Antibody variants against Hypoxic response protein 1

The target is Hypoxic response protein 1 from Clostridia: MELKSIMSKDVVAVSKDTSVDEAAQLMKQHDIGCIPVCENDKVIGMVTDRDIVIRGVANKSDDKGTTCEEIMSKDLVVGSVNMDVHEAAKIMADNQVRRLPVVENGKLVGMVALGDLAVEPDFINEAGDALNDISKPVHH

The starting antibody Fv, with its heavy (H:) and light (L:) chains each numbered sequentially: VH: QVQLVQSGAEVKKPGASVKVSCKAFGYTFTASMMHWVRQAPGQGLEWVGWIDGDWGDTNYAQKFQGRVTMTRDTSISTAYMELSRLRSDDTAVYYCARGSGSVGKVSKFAYWGQGTMVTVSS VL: DIQMTQSPSSVSASVGDRVTIACRASQSVKKFLNWYQQRPGKAPQLLIYAAAILRSGVPSRFSGSGSGTDFTLTINSLQPEDFATYYCQQNREYPLTFGGGTKLEIK

Co-folded model of the target and the binder:
Amino acid sequence: MELKSIMSKDVVAVSKDTSVDEAAQLMKQHDIGCIPVCENDKVIGMVTDRDIVIRGVANKSDDKGTTCEEIMSKDLVVGSVNMDVHEAAKIMADNQVRRLPVVENGKLVGMVALGDLAVEPDFINEAGDALNDISKPVHH
Amino acid sequence: QVQLVQSGAEVKKPGASVKVSCKAFGYTFTASMMHWVRQAPGQGLEWVGWIDGDWGDTNYAQKFQGRVTMTRDTSISTAYMELSRLRSDDTAVYYCARGSGSVGKVSKFAYWGQGTMVTVSS
Amino acid sequence: DIQMTQSPSSVSASVGDRVTIACRASQSVKKFLNWYQQRPGKAPQLLIYAAAILRSGVPSRFSGSGSGTDFTLTINSLQPEDFATYYCQQNREYPLTFGGGTKLEIK
């Protein structure tokens, strides 16, 4: 089973110049906890609701809103449309991520959430292992 | 500041073609898609299609497939829309609008050109 | 294609009134919905995106709500500059489609 068959195509993305406030509003409206940051249709980073709390609030940028580029994670992991779902689950577990951008020819085309894997009967144990690893403290 | 400046009004006969230009200022032209939206007199808005400023690939509404051609010239940051085999119901104001940089989804049209009136009459 | 239906097609109202404009999609667009204002002879201007996020510089008397198929634009305490035509637009899938518009006229 390939990622293209289970991925969400309703992708919400922002640019590097998008303010943290706008990213947070998009997260609220779309009920999502992370957003890919794109430049020229390529994913260049990810911003999570946790990143906003820890990096946005702590930085106290006064004159202008903090931008997504300033707080985004640049250590990306992505999947390809043809990637096997078991491989994707392992990548997410190994990198302690709950969301995986899916790309085709370098362009963002979808998103896979770890919960999407957890509802498949054949993936229950792999999703359980991934959720356990994600709960551990992340070394930055 | 972002600005889109369109070519002037056109009057055409049925069966002719028209080519409207949209020159972009204040942003990296290749970082966004350019959309075209038209509005017949007294009517609502109708999406025509988009062109990617970087890749040059296009997506047209089915209604215009086969009659519309969108191109761009990245050296002068200009997008073009050509509509062929004009009919009287193609009379409309044609707008360009800057789309999001993300391929596949348009989040919003924050910036619009001033519009180009195209009149098709015999 | 996703059809967008606006109601009413026109509204007469007075300065200070509260006005509500409805937009319905033929299938779910989730929160992928935008609102535009168009004054006579001018290009449309973005007011609201993602169903409820106000564009920077848009007065707080404007608000948007809804999800899925049913959406509402509300103007609290109508001002003279608000007399215009309003359009909803879905951006969940191509072709992008607009509602038929709601013309807001001074009473």

All structures and binding effects described here come from computation, not from measurement.

Problem 1. The first trial puts tyrosine in place of L:Lys30, in CDR-L1. How does this variant compare with the starting design?

Solution. Predicted binding is weaker. L:Lys30 lies against target Asp10 and forms a salt bridge with it. Tyrosine offers a ring and a hydroxyl but no positive charge, so the loss of that pairing is the likely cause, although the variant cannot be placed reliably on the target. The starting design remains the parent, meaning the best design so far and the one on which the next trial is built.

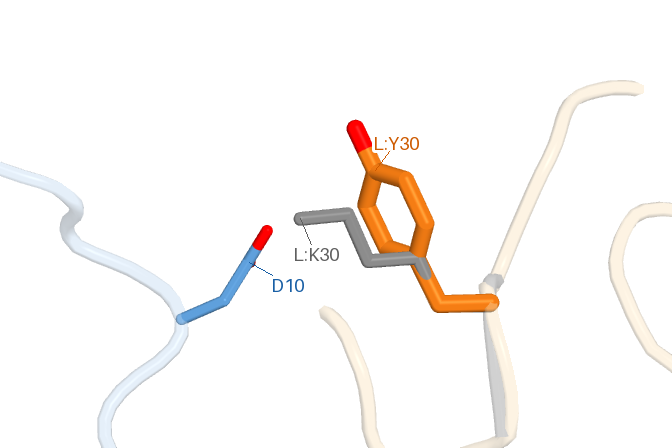
Tyrosine in place of L:Lys30, overlaid on the parent's pose near target Asp10, with the old side chain gray, the new one orange and the target's residues blue. These views use one predicted model apiece and draw its polar contacts as dashes; the discussion ignores those that don't recur across predictions.

Problem 2. What happens with histidine in place of L:Ala52, in CDR-L2?

Solution. Predicted affinity falls, and the alanine stays. L:Ala52 only grazes target Gln29, which lies in a helix, and where the histidine would sit is uncertain. Its ring may be too bulky for this spot, but so faint a contact does little to explain the result.

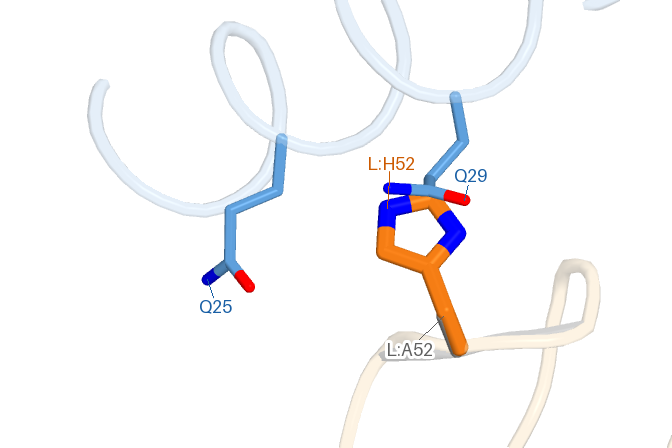
Histidine in place of L:Ala52, overlaid on the parent's pose beside target Gln25 and Gln29.

Problem 3. What is the effect of lysine in place of L:Tyr49, a framework residue?

Solution. The mutation reduces predicted binding and is dropped. L:Tyr49 makes a hydrogen bond to target Glu22. Lysine could in principle pair with that glutamate, yet no dependable bound structure emerges. Glu22 already has a salt bridge with H:Lys108, so a second flexible cation may be worth less than a hydroxyl held in position by a rigid ring.

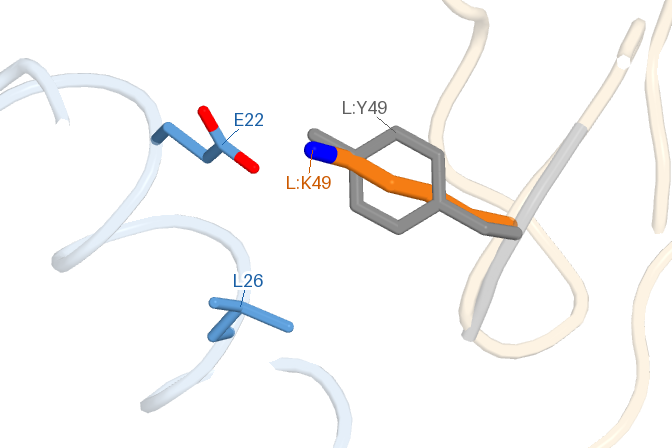
Lysine in place of L:Tyr49, superposed on the parent with target Glu22 and Leu26.

Problem 4. How does the design fare with tyrosine in place of H:Thr30, in CDR-H1?

Solution. Predicted affinity decreases, so the parent is kept. The threonine makes only glancing contact with Asn40, in a loop of the target, and the tyrosine's contacts are unresolved. A large aromatic group might crowd that loop, though the contacts do not establish this.

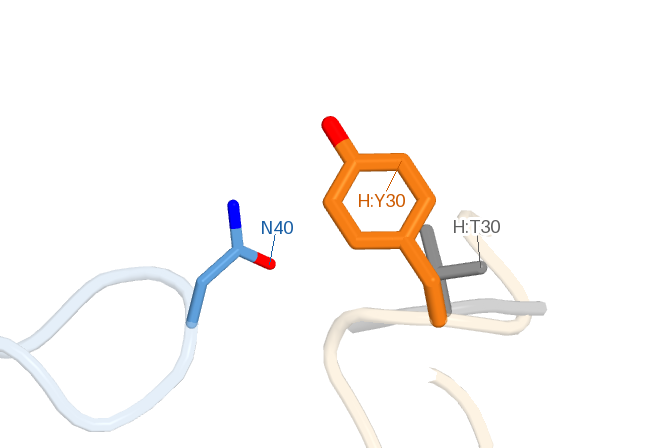
Tyrosine in place of H:Thr30, overlaid on the parent's pose near target Asn40.

Problem 5. This trial puts leucine in place of H:Gly101, in CDR-H3. What follows?

Solution. Predicted binding is stronger, and this variant becomes the parent. The glycine merely brushes target Asp41, whereas leucine rests against target Val14, Ser15 and Cys38. Elsewhere in the loop, H:Lys105 gains contact with target Lys9. Valine and cysteine offer a largely nonpolar surface, and covering it with a hydrophobic side chain plausibly accounts for the gain.

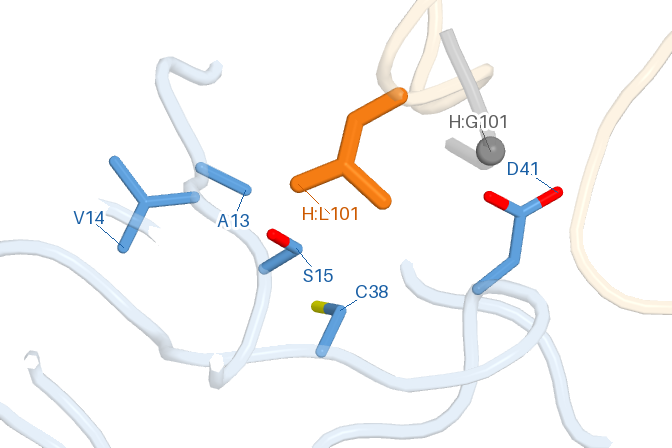
Leucine in place of H:Gly101, with target Ala13, Val14, Ser15, Cys38 and Asp41.

Problem 6. With H:Leu101 carried forward, what does serine in place of H:Ala31 do in CDR-H1?

Solution. It weakens predicted binding, and the parent stands. The alanine is in marginal contact with target Asn40, and the serine variant has no trustworthy placement. Serine adds only a hydroxyl, and the contacts do not explain why that is costly in this parent.

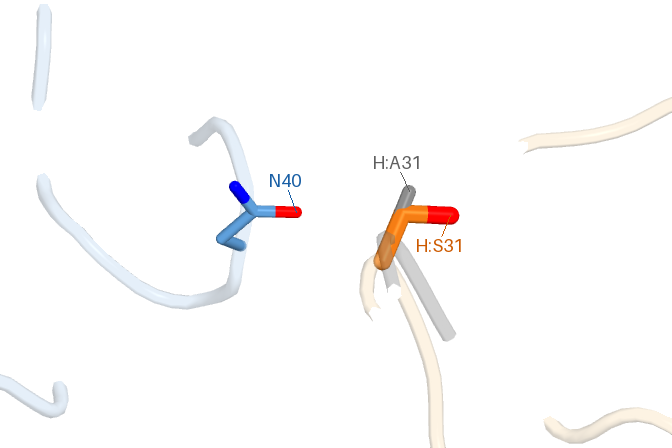
Serine in place of H:Ala31, near target Asn40.

Problem 7. Suppose serine in place of H:Ala31 is combined with tyrosine in place of H:Met33, also in CDR-H1. What is the result?

Solution. Predicted affinity falls sharply, and neither mutation is kept. In the parent, H:Ala31 and H:Met33 just reach target Asn40 and Asp41, respectively, and the contacts of their replacements cannot be assigned. Serine alone gives a smaller loss, which suggests that the rigid, bulky tyrosine adds a penalty in this setting.

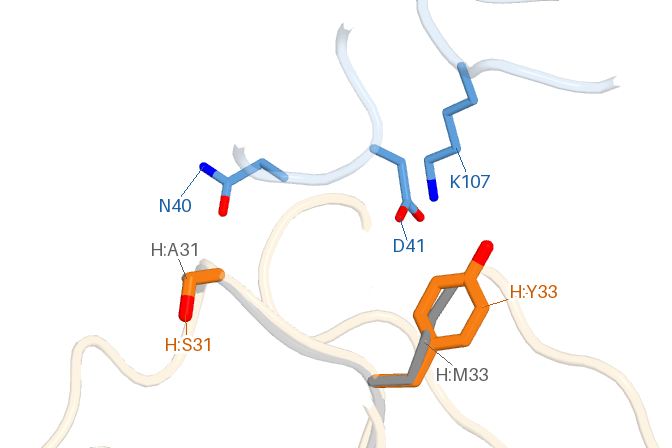
Serine in place of H:Ala31 and tyrosine in place of H:Met33, superposed on the parent with target Asn40, Asp41 and Lys107.

Problem 8. What comes of tyrosine in place of H:Met33 together with proline in place of H:Gly53, in CDR-H2?

Solution. Predicted binding is much weaker, so the parent is retained. H:Met33 lightly touches target Asp41, H:Gly53 has no lasting contact with the target, and the variant's binding mode is uncertain. Tyrosine adds bulk and proline restricts the backbone. Either might disturb this parent's fit, but the trial does not separate them.

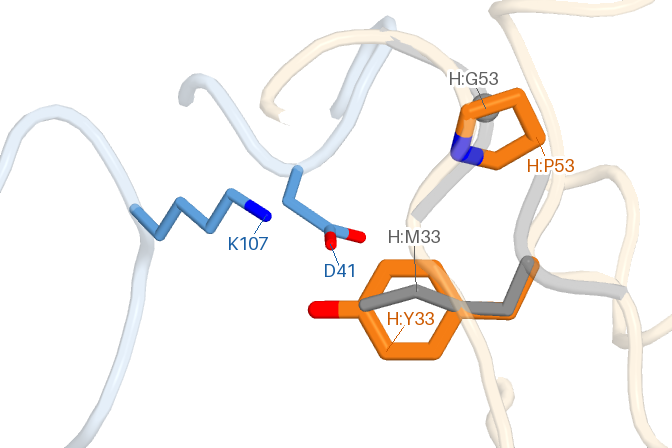
Tyrosine in place of H:Met33 and proline in place of H:Gly53, overlaid on the parent's pose near target Asp41 and Lys107.

Problem 9. This trial puts alanine in place of H:Leu101 and arginine in place of H:Ser102 in CDR-H3, with tyrosine in place of L:Phe32 in CDR-L1. How does it compare?

Solution. Predicted affinity decreases greatly, and all three mutations are discarded. In the parent, H:Leu101 covers target Val14, Ser15 and Cys38, H:Ser102 hydrogen-bonds to target Asp41, and L:Phe32 sits against target Asp10, Val12 and His30. The variant yields no reliable geometry. Lost packing from alanine, crowding from arginine and an awkwardly buried tyrosine hydroxyl are all possible, and none can be singled out.

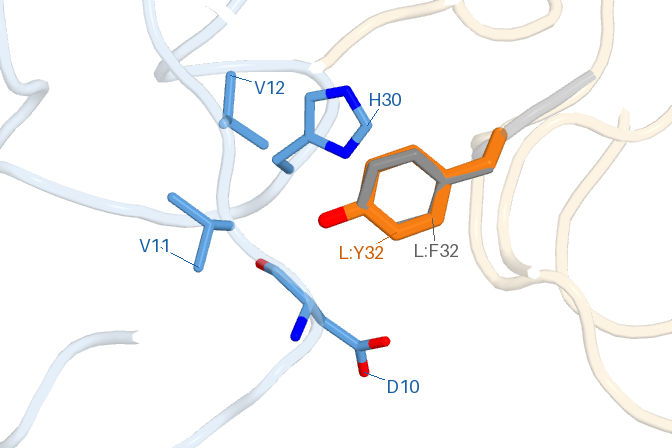
Tyrosine in place of L:Phe32, superposed on the parent with target Asp10, Val11, Val12 and His30.

Problem 10. What happens when tyrosine in place of H:Met33 is paired with glycine in place of H:Val106, in CDR-H3?

Solution. Predicted binding is greatly reduced, leaving the parent as it is. The methionine only skims target Asp41, and the valine makes no persistent target contact. With the variant's position unresolved, the contacts offer no explanation. H:Tyr33 is common to three large losses on this parent, which makes it a suspect here, although it has not been tried alone.

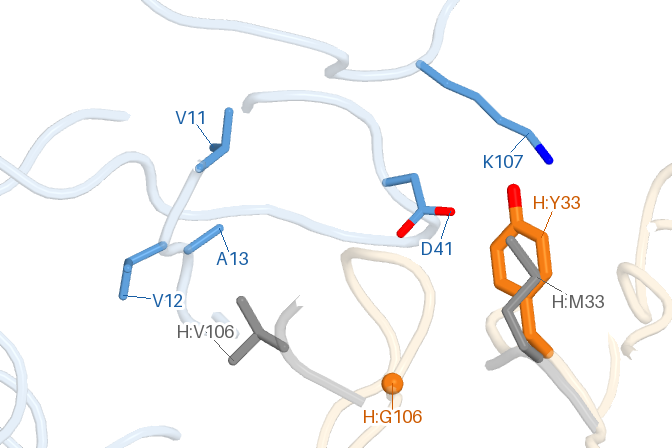
Tyrosine in place of H:Met33 and glycine in place of H:Val106, overlaid on the parent's pose with target Val11, Val12, Ala13, Asp41 and Lys107.

Problem 11. Consider serine in place of H:Ala31, glycine in place of H:Leu101 and glycine in place of H:Val106. What do these CDR-H1 and CDR-H3 mutations do together?

Solution. Predicted affinity rises greatly, and all three pass into the new parent. Where the alanine grazes target Asn40, H:Ser31 lies against target Glu39. H:Gly101 keeps only a trace of the leucine's contact with target Val14, Ser15 and Cys38, and H:Gly106, like the valine, has no stable partner on the target. H:Lys105 loses its packing against target Lys9. Meanwhile target Asn40 gains a hydrogen bond from the backbone of H:Ser32 and close contact with H:Met33 and H:Asp52.

Perhaps the glycines let CDR-H3 adopt a shape that seats the heavy chain better around Asn40. Since H:Gly101 restores the starting residue, the advantage over the starting design must involve H:Ser31, H:Gly106 or both, but no single mutation can take the credit.

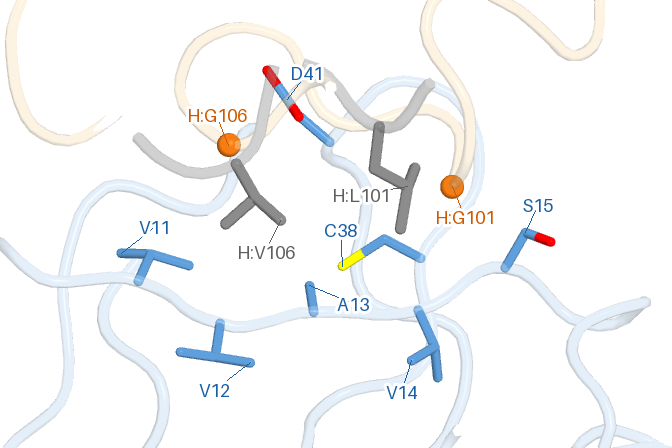
Glycine in place of both H:Leu101 and H:Val106, with target Val11 through Ser15, Cys38 and Asp41.

Problem 12. On this parent, what is the effect of glutamate in place of H:Asp57, in CDR-H2, with histidine in place of H:Ser102, in CDR-H3?

Solution. The pair makes predicted binding far weaker and is not kept. H:Asp57 forms a salt bridge with target Lys107, while H:Ser102 nestles against target Cys38 and makes backbone-to-backbone hydrogen bonds with target Asn40 and Asp41. Neither replacement can be located with certainty. Glutamate keeps the charge but lengthens the reach, and histidine may be too large to let the backbones meet, so either could be responsible.

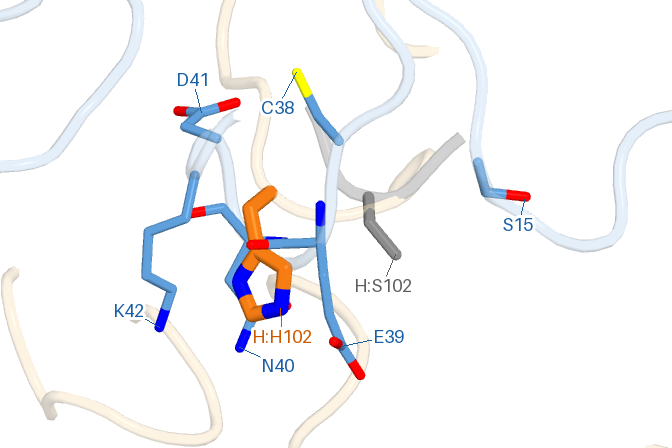
Histidine in place of H:Ser102, superposed on the parent with target Ser15 and Cys38 through Lys42.

Problem 13. How does the current parent respond to tyrosine in place of H:Met33, in CDR-H1, and proline in place of H:Gly53, in CDR-H2?

Solution. Predicted binding is improved, and the variant becomes the parent. The methionine rests against target Asn40 and Asp41. Tyrosine preserves that packing and adds hydrogen bonds to the backbone of Asn40 and to target Asp41 and Lys107, chemistry that suits this polar patch. Proline, like the glycine, hardly reaches Asn40, and H:Ser31 loses its packing against target Glu39.

The new bonds point toward tyrosine, but proline might help by stiffening its loop, and the two are not separated. The same pair gives a large predicted loss in trial 8, so its value depends on the residues at heavy-chain positions 31, 101 and 106, where the two parents differ.

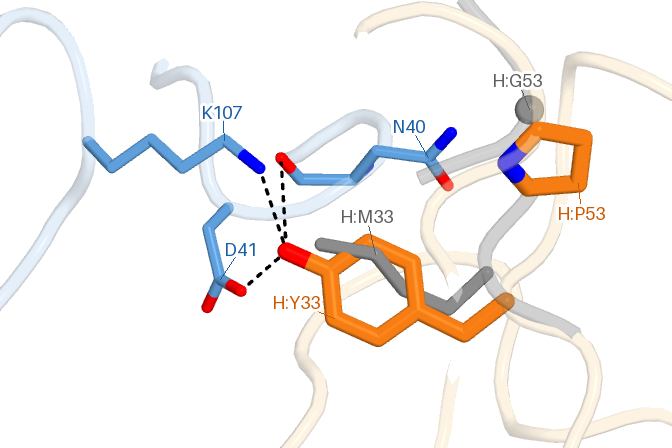
Tyrosine in place of H:Met33 and proline in place of H:Gly53, with target Asn40, Asp41 and Lys107.

Problem 14. What does serine in place of L:Lys31 do in CDR-L1?

Solution. Predicted affinity falls steeply, so the lysine stays. In the parent it only brushes target Gln29 and His30, and the serine variant has no well-defined bound position. Such light contacts do not explain so large a loss. The positive charge might matter at longer range, but that is conjecture.

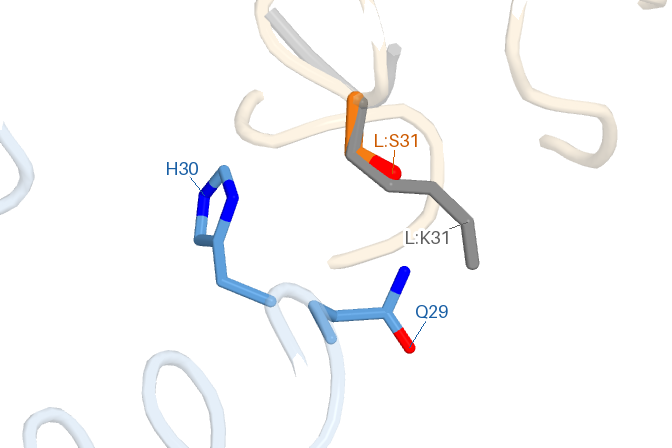
Serine in place of L:Lys31, overlaid on the parent's pose near target Gln29 and His30.

Problem 15. What results from serine in place of H:Tyr33, in CDR-H1, combined with tyrosine in place of L:Lys30, in CDR-L1?

Solution. Predicted binding is much reduced, and the parent is kept. H:Tyr33 hydrogen-bonds to target Asn40, Asp41 and Lys107, and L:Lys30 pairs with target Asp10. The new contacts are uncertain, but serine is probably too short to span the same partners, and tyrosine cannot replace the salt bridge. The light-chain mutation is unfavorable alone in trial 1, so both may contribute.

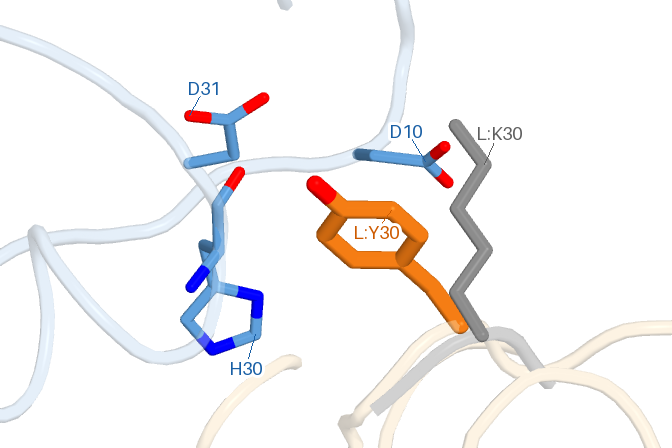
Tyrosine in place of L:Lys30, superposed on the parent with target Asp10, His30 and Asp31.

The best design overall comes from trial 13, with predicted binding far stronger than that of the starting design. It carries serine in place of H:Ala31, tyrosine in place of H:Met33, proline in place of H:Gly53 and glycine in place of H:Val106.

Its sequence: VH: QVQLVQSGAEVKKPGASVKVSCKAFGYTFTSSYMHWVRQAPGQGLEWVGWIDPDWGDTNYAQKFQGRVTMTRDTSISTAYMELSRLRSDDTAVYYCARGSGSVGKGSKFAYWGQGTMVTVSS VL: DIQMTQSPSSVSASVGDRVTIACRASQSVKKFLNWYQQRPGKAPQLLIYAAAILRSGVPSRFSGSGSGTDFTLTINSLQPEDFATYYCQQNREYPLTFGGGTKLEIK

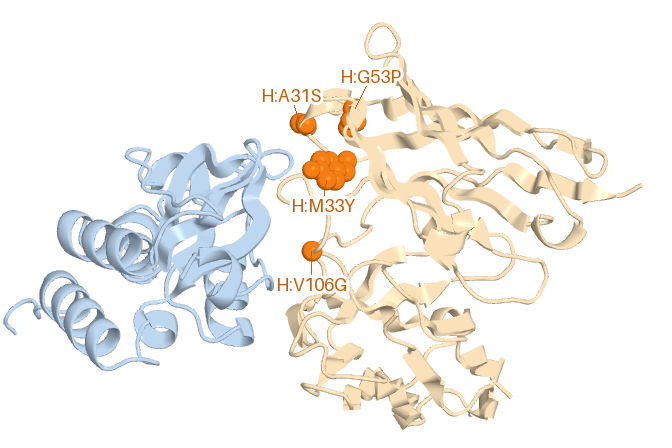
The whole final complex, with the target pale blue, the binder pale orange and the side chains that differ from the start as orange spheres.

The predictions favor a binder that grips the target loop at Asn40 and Asp41 through hydrogen bonds. Many come from the backbone of H:Thr30, H:Ser32, H:Gly101, H:Ser102 and H:Gly104, and H:Tyr33 adds both a ring for packing and a hydroxyl. Small residues appear to suit positions 101, 102 and 106 of CDR-H3, with H:Ser102 lying against target Ala13, Val14, Ser15 and Cys38. Leucine at position 101 helps the starting design, but the best one does without it.

Around that loop, the modelled interface pairs opposite charges: H:Asp52 and H:Asp57 with target Lys107, H:Asp54 with target Lys42, H:Lys108 with target Glu22, and L:Lys30 and L:Arg92 with target Asp10. Aromatic and aliphatic side chains supply the packing. H:Trp55 meets target Lys42, Gly106 and Lys107, L:Phe32 covers target Asp10 through Val12 and His30, and L:Tyr49 and L:Ile53 line the target helix from Glu22 to Gln29. Many of these positions are supported by the modelled structure alone.

The predictions argue against giving up L:Lys30, L:Lys31 or L:Tyr49, and against bulky replacements for H:Thr30, L:Ala52 and, less certainly, H:Ser102. They favor H:Tyr33 with H:Pro53 in the parent that carries H:Ser31, H:Gly101 and H:Gly106, so these residues are best kept as a set.